# Reading a nanobody interface with a bacterial YlxR domain

The target is a bacterial YlxR domain-containing protein, of which this sequence may be one domain. The binder is a nanobody (VHH).

Target sequence: MSRKHVPIRFCVGCGKRSPKQELIRIRVDAKGSLVVGEQGEGRGAYLHNDPSCWEAFGARKGLVRSLRRSVERDVRQALVRKLAGTAKQD

Starting nanobody: QVQLVESGGGLVRTGGSLRLSCAASGSISGYFFMKWYRQAPGLQREWIATIGSSGGTMYASSVEGRFTGSRENEETVYLYLNNLEPEDTAVYYCEVVEIRTFKSYWGQGTQVTVSS

The predicted pose of the binder on its target:
């Protein structure tokens, strides 16, 4: 009774499940900031590529279960700004 | 490589409307952000809208309620500019960001000029 191997993750914004490749991976770096990308070991959290999910994630604070740690609202909001607006091109 | 073409700019009077479009070469379904920016002469480029893979939108406060973004299909998004003001005069650009690599692709821009 084998099922097809499709890595599934929860979106930390809306709570719905999706294939991992449809999601943005985020993690907490050594300074406690949220960073995006495939790099880095350990647990990641995942977000849909959709502003509504980014806004939902950014509006809360506290525990992020998939990261097993609290993430403050200002740290979440910094990620939302990075995703919504392009980082300055300098 | 993805190429982007903006169109729909032009000259319009205050209070007028325009529809901008951004068309990508080839499929970008499900894996790219499409974002709109504008740049007035002598100013830094300003983010104004993001349209996600599912058509969800987010806007800068300076344009919220007047501009509406929509996803036409896997290759094309629109930006509807309503109640235009002279301060909206700028070159409007679209950017596509590849979700896995965060690599950016930009169009050439389309000029919007709003006269009084």

The site includes target residues K20–I24, V36, E38, H48–P51, C53–E55 and the stretch from V80 to T86, spread across loops, strands and helices. Numbering runs sequentially along each chain rather than following an antibody scheme.

All structures and outcomes here are computed, and none of these nanobodies has been made or tested. Each variant is compared with the parent, the best design so far. Replacements are always in the binder.

## S29→F / R100→K

Binder S29 in CDR1 has no steady contact, and R100 in CDR3 only grazes target E38. What do phenylalanine and lysine change?

Prediction: binding is stronger, and this variant becomes the parent. K100 forms a salt bridge with target E38, packs against Q21 and E38, and hydrogen-bonds to the K20 and L23 backbone. F29 has no steady contact, so lysine is the likelier contributor, though neither is tried alone.

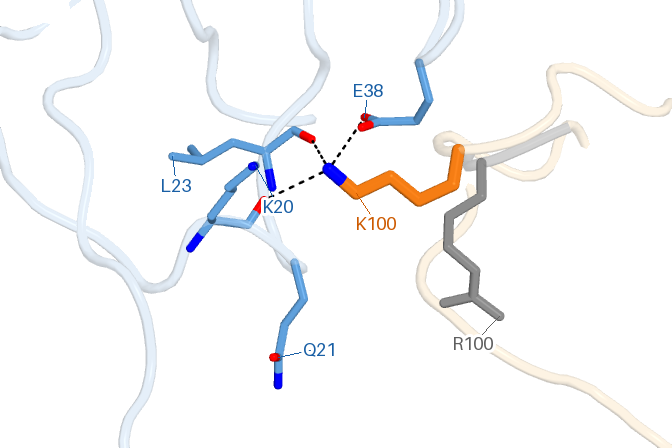
R100→K beside target K20, Q21, L23 and E38, with the old side chain gray, the new one orange and target residues blue. These views use one predicted model apiece and draw its polar contacts as dashes; only those that persist from model to model count as bonds in the text.

## G55→V / G56→N

In CDR2, G55 brushes target D50 and the G56 backbone hydrogen-bonds to it. How does this loop respond to side chains?

Prediction: binding is much weaker, and no reliable pose emerges. The loop may need glycine's small size or backbone freedom at one or both positions.

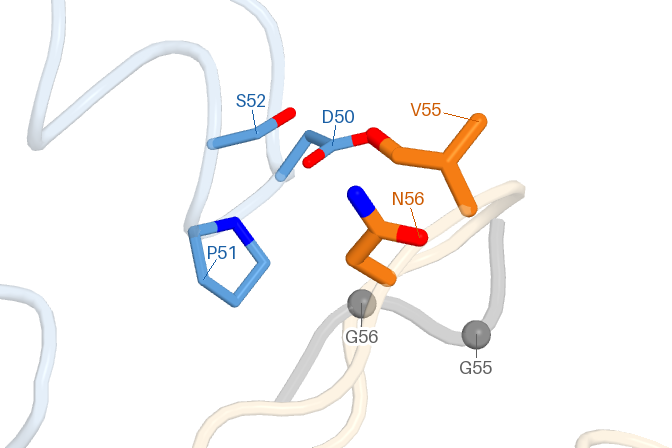
G55→V / G56→N near target D50, P51 and S52.

## F33→E / K100→E

Binder F33 in CDR1 packs against target I24, N49, W54 and L83, while K100 pairs with E38. What happens with glutamate at both?

Prediction: binding is far weaker, with no dependable placement. Plausibly, E33 puts charge into a largely hydrophobic patch and E100 repels target E38.

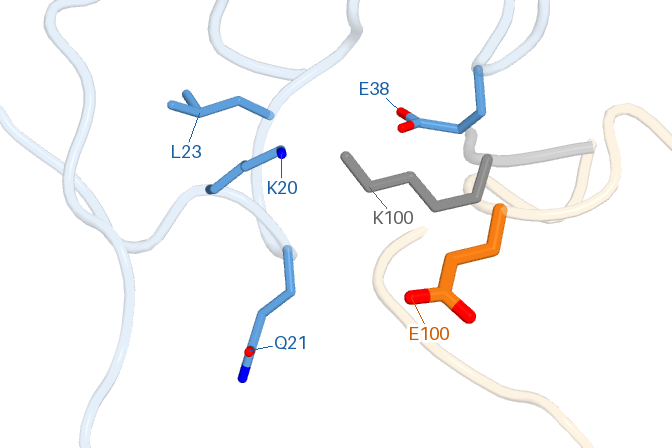
K100→E, overlaid on the parent's pose, with target K20, Q21, L23 and E38.

## S53→Y

S53 in CDR2 lies against target N49, making hydrogen bonds that include one from backbone to backbone. How does tyrosine fare here?

Prediction: binding is weaker, and the pose is uncertain. A ring may crowd this close approach.

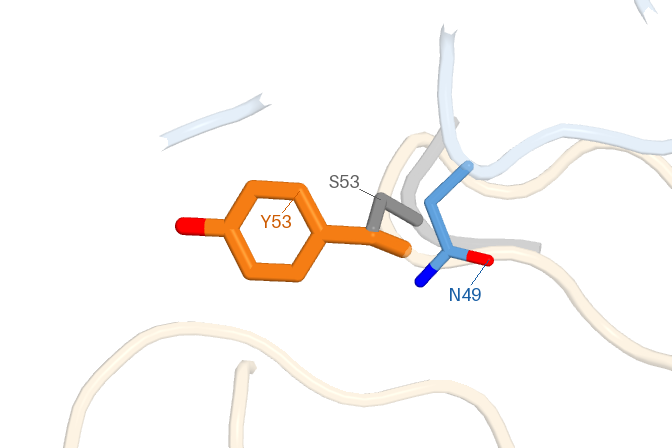
S53→Y beside target N49.

## F32→Y / F33→D / G55→A

The binder's F32 backbone bonds to target N49, F33 covers the W54 patch, and G55 skims D50. What follows from replacing all three?

Prediction: much weaker binding, without a settled pose. Aspartate in place of the packed ring is a likely cause, but its effect is not isolated.

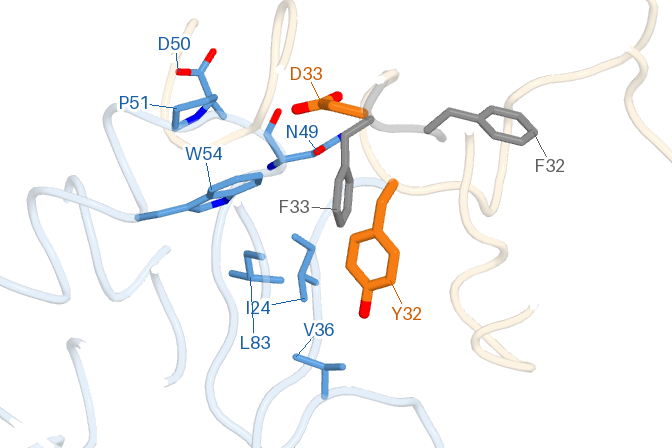
F32→Y / F33→D, overlaid on the parent's pose, with target I24, V36, N49, D50, P51, W54 and L83.

## F32→Y / S54→L

F32 reaches target N49 through its backbone, and S54 in CDR2 lightly touches N49 and D50. What do tyrosine and leucine bring?

Prediction: binding is stronger, and both replacements carry forward. Y32 keeps the backbone bond, L54 packs against target H48 and D50, and the L54 and G55 backbones bond to D50. This closer fit may outweigh the lost contacts of binder F33 with I24 and L83, and of K35 with L83.

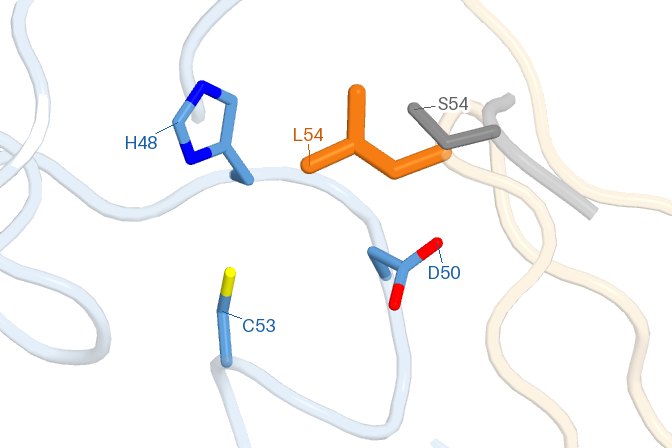
S54→L with target H48, D50 and C53.

## F33→W

Binder F33 now rests on target N49 and W54. Does a larger ring make a difference?

Prediction: binding is about the same, so the parent stays. W33 keeps those contacts and reaches target T86 and A87. There seems to be room for the ring, but the added contacts bring no clear benefit.

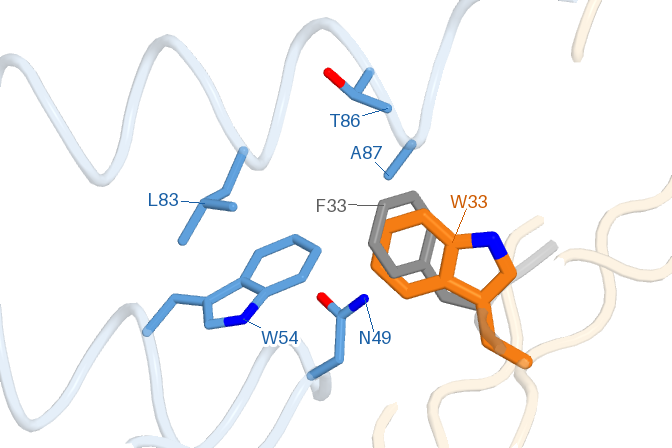
F33→W among target N49, W54, L83, T86 and A87.

## S53→G

Binder S53 bonds to both the side chain and backbone of target N49. What happens without its side chain?

Prediction: binding is stronger, making this the new parent. G53 keeps only the backbone-to-backbone bond. Elsewhere, binder Y31 bonds to target E22, while K35 and F102 engage L83. Glycine may let the whole nanobody settle more closely.

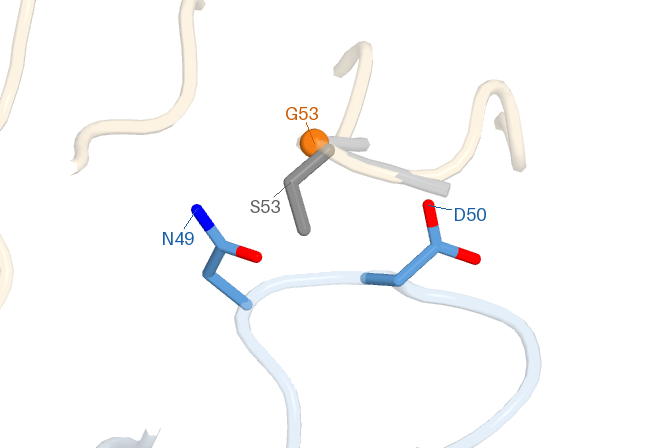
S53→G beside target N49 and D50.

## Y31→H / G53→Y

Y31 in CDR1 packs against target Q21 and E22 and hydrogen-bonds to E22, while G53 pairs with the N49 backbone. How do histidine and tyrosine compare?

Prediction: binding is far weaker. Y53 keeps the backbone bond, but H31 only grazes Q21 and E22, and binder I99 loses E22 and L23. Bulk at 53 is again suspect, though histidine may contribute.

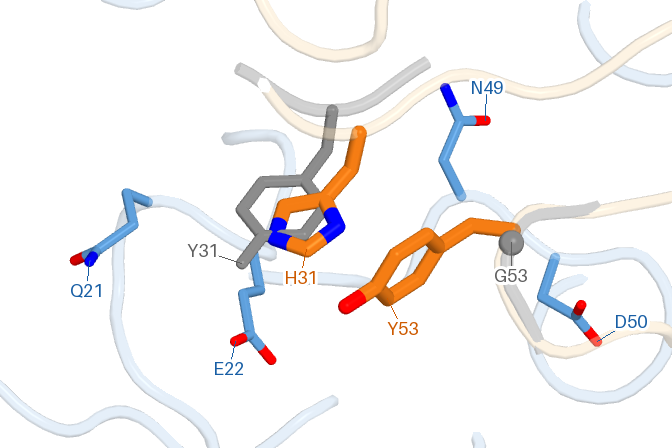
Y31→H / G53→Y with target Q21, E22, N49 and D50.

## T57→V / F102→M

T57 in CDR2 brushes target P51, and F102 in CDR3 packs against I24, V36 and L83. What do valine and methionine do?

Prediction: binding is essentially unchanged, and the parent is kept. V57 remains peripheral, M102 packs only against V36, and binder Y31 loses its bond to E22. The contacts do not explain why these losses cost so little.

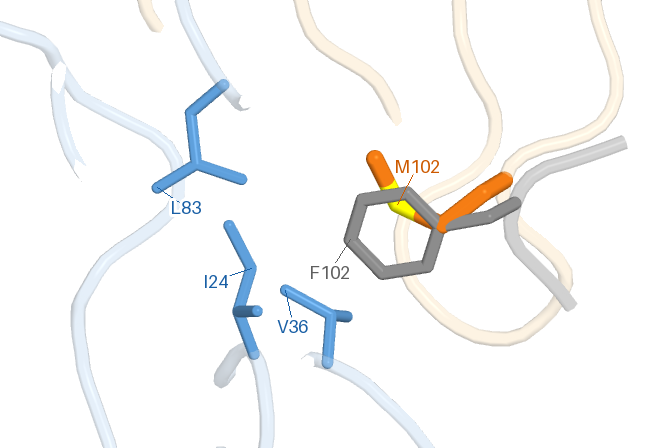
F102→M with target I24, V36 and L83.

## Y31→F / G53→L / I99→V

Binder Y31 bonds to target E22, G53 meets N49, and I99 in CDR3 packs against E22, L23, I24 and N49. What is the effect of these hydrophobic replacements?

Prediction: binding is much weaker, and no convincing pose appears. The lost hydroxyl at 31, added bulk at 53 and shorter side chain at 99 could each matter.

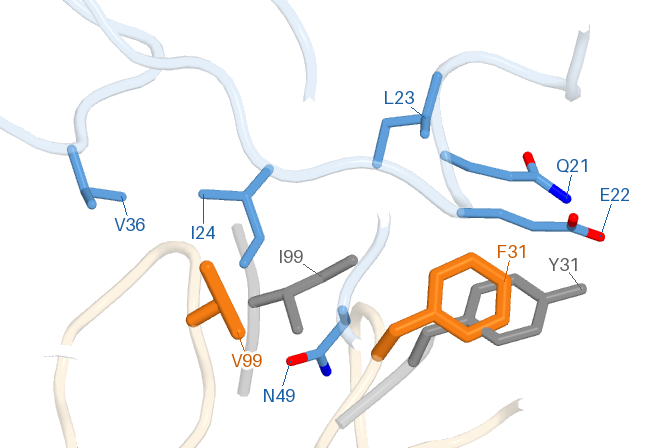
Y31→F / I99→V with target Q21, E22, L23, I24, V36 and N49.

## G53→L

Binder G53 pairs with the backbone of target N49. What does leucine do alone?

Prediction: far weaker binding. The pose shifts, and the L53 backbone bonds to D50 instead. Binder Y32, K35 and W47 lose their bonds to target N49, L83 and A84, respectively. Bulk here apparently displaces the wider interface, which could also account for the previous variant.

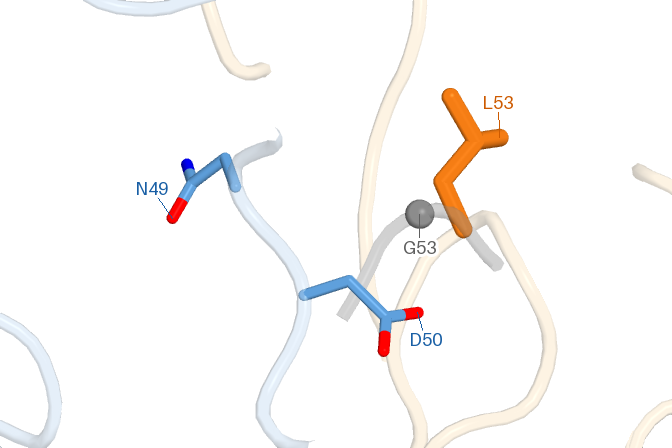
G53→L beside target N49 and D50.

## Y32→H / G52→T / K100→Y

The binder's Y32 backbone bonds to target N49, G52 in CDR2 skims N49–P51, and K100 pairs with E38. How does this combination fare?

Prediction: binding is much weaker, with the placement unresolved. Tyrosine cannot form lysine's salt bridge, and threonine may crowd CDR2, but the effects cannot be separated.

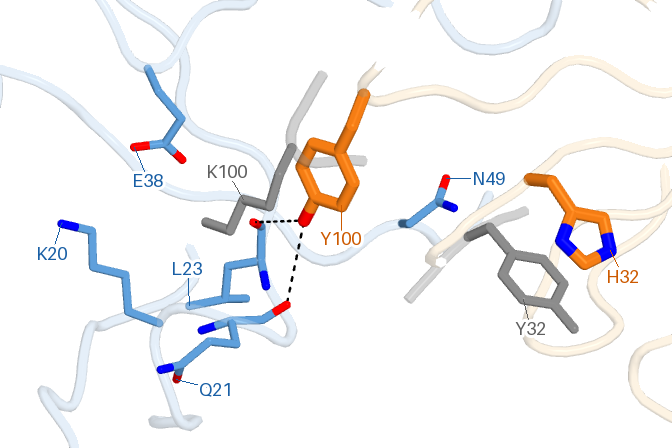
Y32→H / K100→Y with target K20, Q21, L23, E38 and N49.

## Y31→M / G52→V / G56→D

Binder Y31 engages target Q21 and E22, G52 lies near N49–P51, and the G56 backbone bonds to D50. What changes with methionine, valine and aspartate?

Prediction: binding is far weaker, and the pose is unreliable. Valine may obstruct the approach, while D56 may repel target D50.

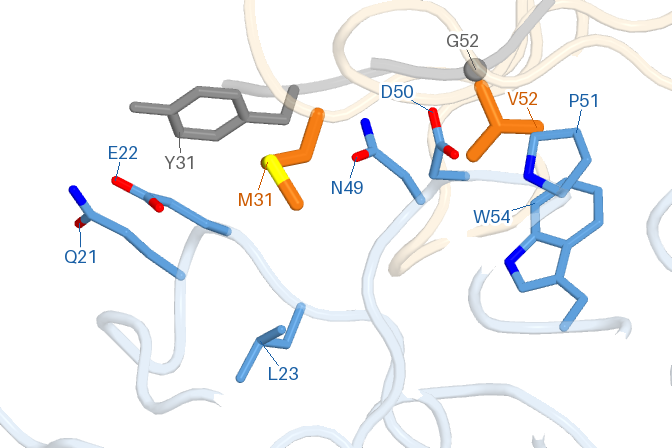
Y31→M / G52→V, overlaid on the parent's pose, with target Q21, E22, L23, N49, D50, P51 and W54.

## G30→R / Y31→R / T57→V

G30 in CDR1 has no steady contact, Y31 holds target Q21 and E22, and T57 grazes P51. What do two arginines and a valine do?

Prediction: binding is stronger, and all three enter the parent. R30 packs against target E22 and forms a salt bridge, while R31 and V57 make only glancing contacts. The binder's F29 and G53 backbones gain bonds to N49 and D50, respectively. The charge pair is a plausible reason, though R30 is never tried alone.

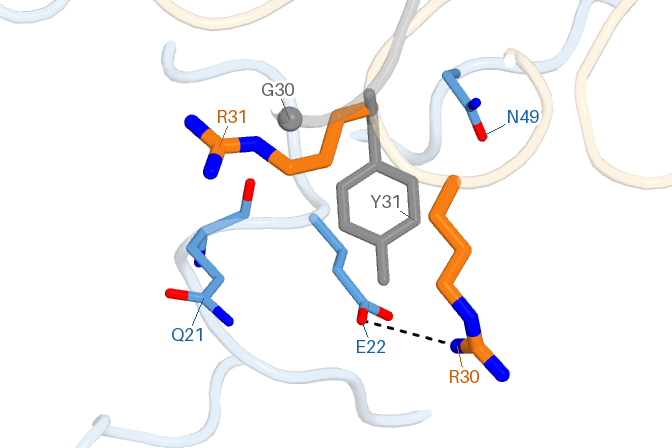
G30→R / Y31→R with target Q21, E22 and N49.

## Y32→E / L54→I

The binder's Y32 backbone bonds to target N49, and L54 packs against H48 and D50. How do glutamate and isoleucine compare?

Prediction: much weaker binding results. E32 only brushes N49, I54 keeps D50 but loses H48, and binder R30 loses its salt bridge. The new charge may disturb CDR1, or isoleucine's branching may fit less well.

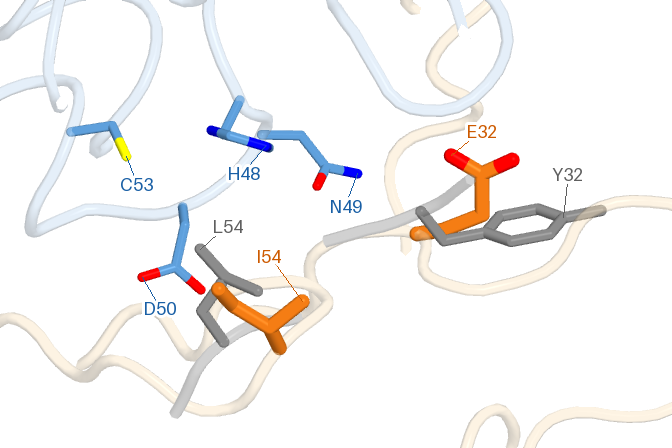
Y32→E / L54→I with target H48, N49, D50 and C53.

## F33→L

Binder F33 packs against target I24, N49 and W54. How does a nonaromatic hydrophobic side chain perform?

Prediction: binding is far weaker. L33 keeps N49 and W54 but loses I24, and the new backbone bonds from binder F29 and G53 disappear. Since tryptophan was tolerated, a broad aromatic face seems important here.

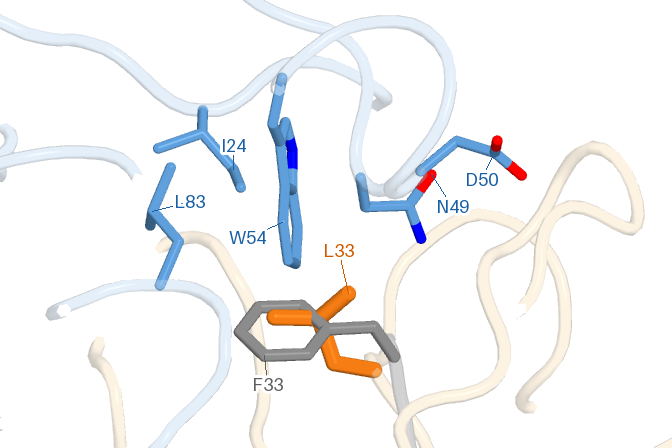
F33→L among target I24, N49, D50, W54 and L83.

## K35→F

K35 in CDR1 hydrogen-bonds to the backbone of target L83. What does a ring do in its place?

Prediction: binding is weaker, so the parent stands. F35 packs against target A84 and G85, and binder Y37 bonds to the G85 backbone. These gains apparently fail to offset the lost lysine bond and lost contacts at binder F33, G53 and F102.

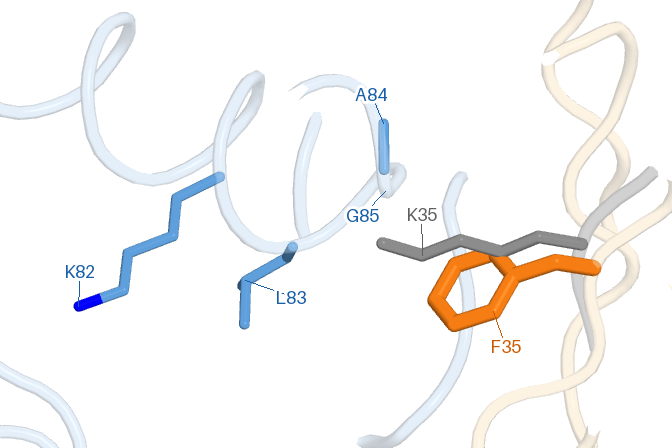
K35→F beside target K82, L83, A84 and G85.

## The resulting design

The best design carries S29→F / G30→R / Y31→R / F32→Y / S53→G / S54→L / T57→V / R100→K. Its predicted binding is much stronger than the starting nanobody's, and its interface is modelled with confidence.

Final nanobody: QVQLVESGGGLVRTGGSLRLSCAASGSIFRRYFMKWYRQAPGLQREWIATIGGLGGVMYASSVEGRFTGSRENEETVYLYLNNLEPEDTAVYYCEVVEIKTFKSYWGQGTQVTVSS

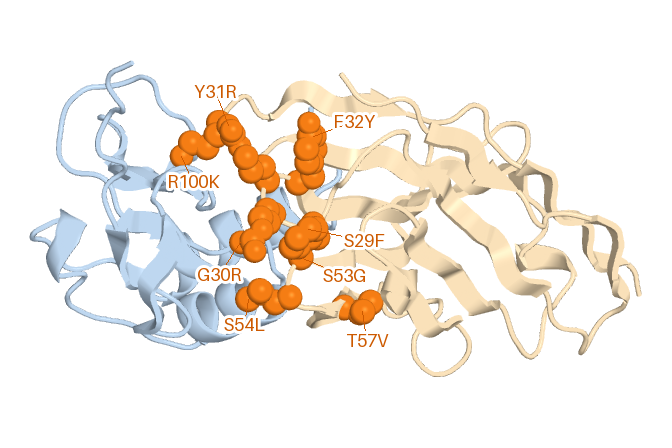
The final complex, with the target pale blue, the binder pale orange and side chains that differ from the start as orange spheres.

## What this target wants

The predictions favor a close backbone fit around target N49 and D50, with glycine at binder 53 and leucine at 54. Glycines at 52, 55 and 56 also look worth keeping, though they were replaced only in combinations.

They favor an aromatic ring at binder 33 against target W54, and lysine at 35 for the L83 backbone. Positive side chains at binder 30 and 100 suit target E22 and E38. Binder W47, T50 and M58, never varied, pack around target A84, while hydrophobic residues at 99 and 102 cover the area around I24 and V36.

The predictions argue against bulk at binder 53, leucine at 33 and phenylalanine at 35. Acidic replacements at 32, 33, 56 and 100 also warrant caution, since each appears only in combinations with much weaker predicted binding.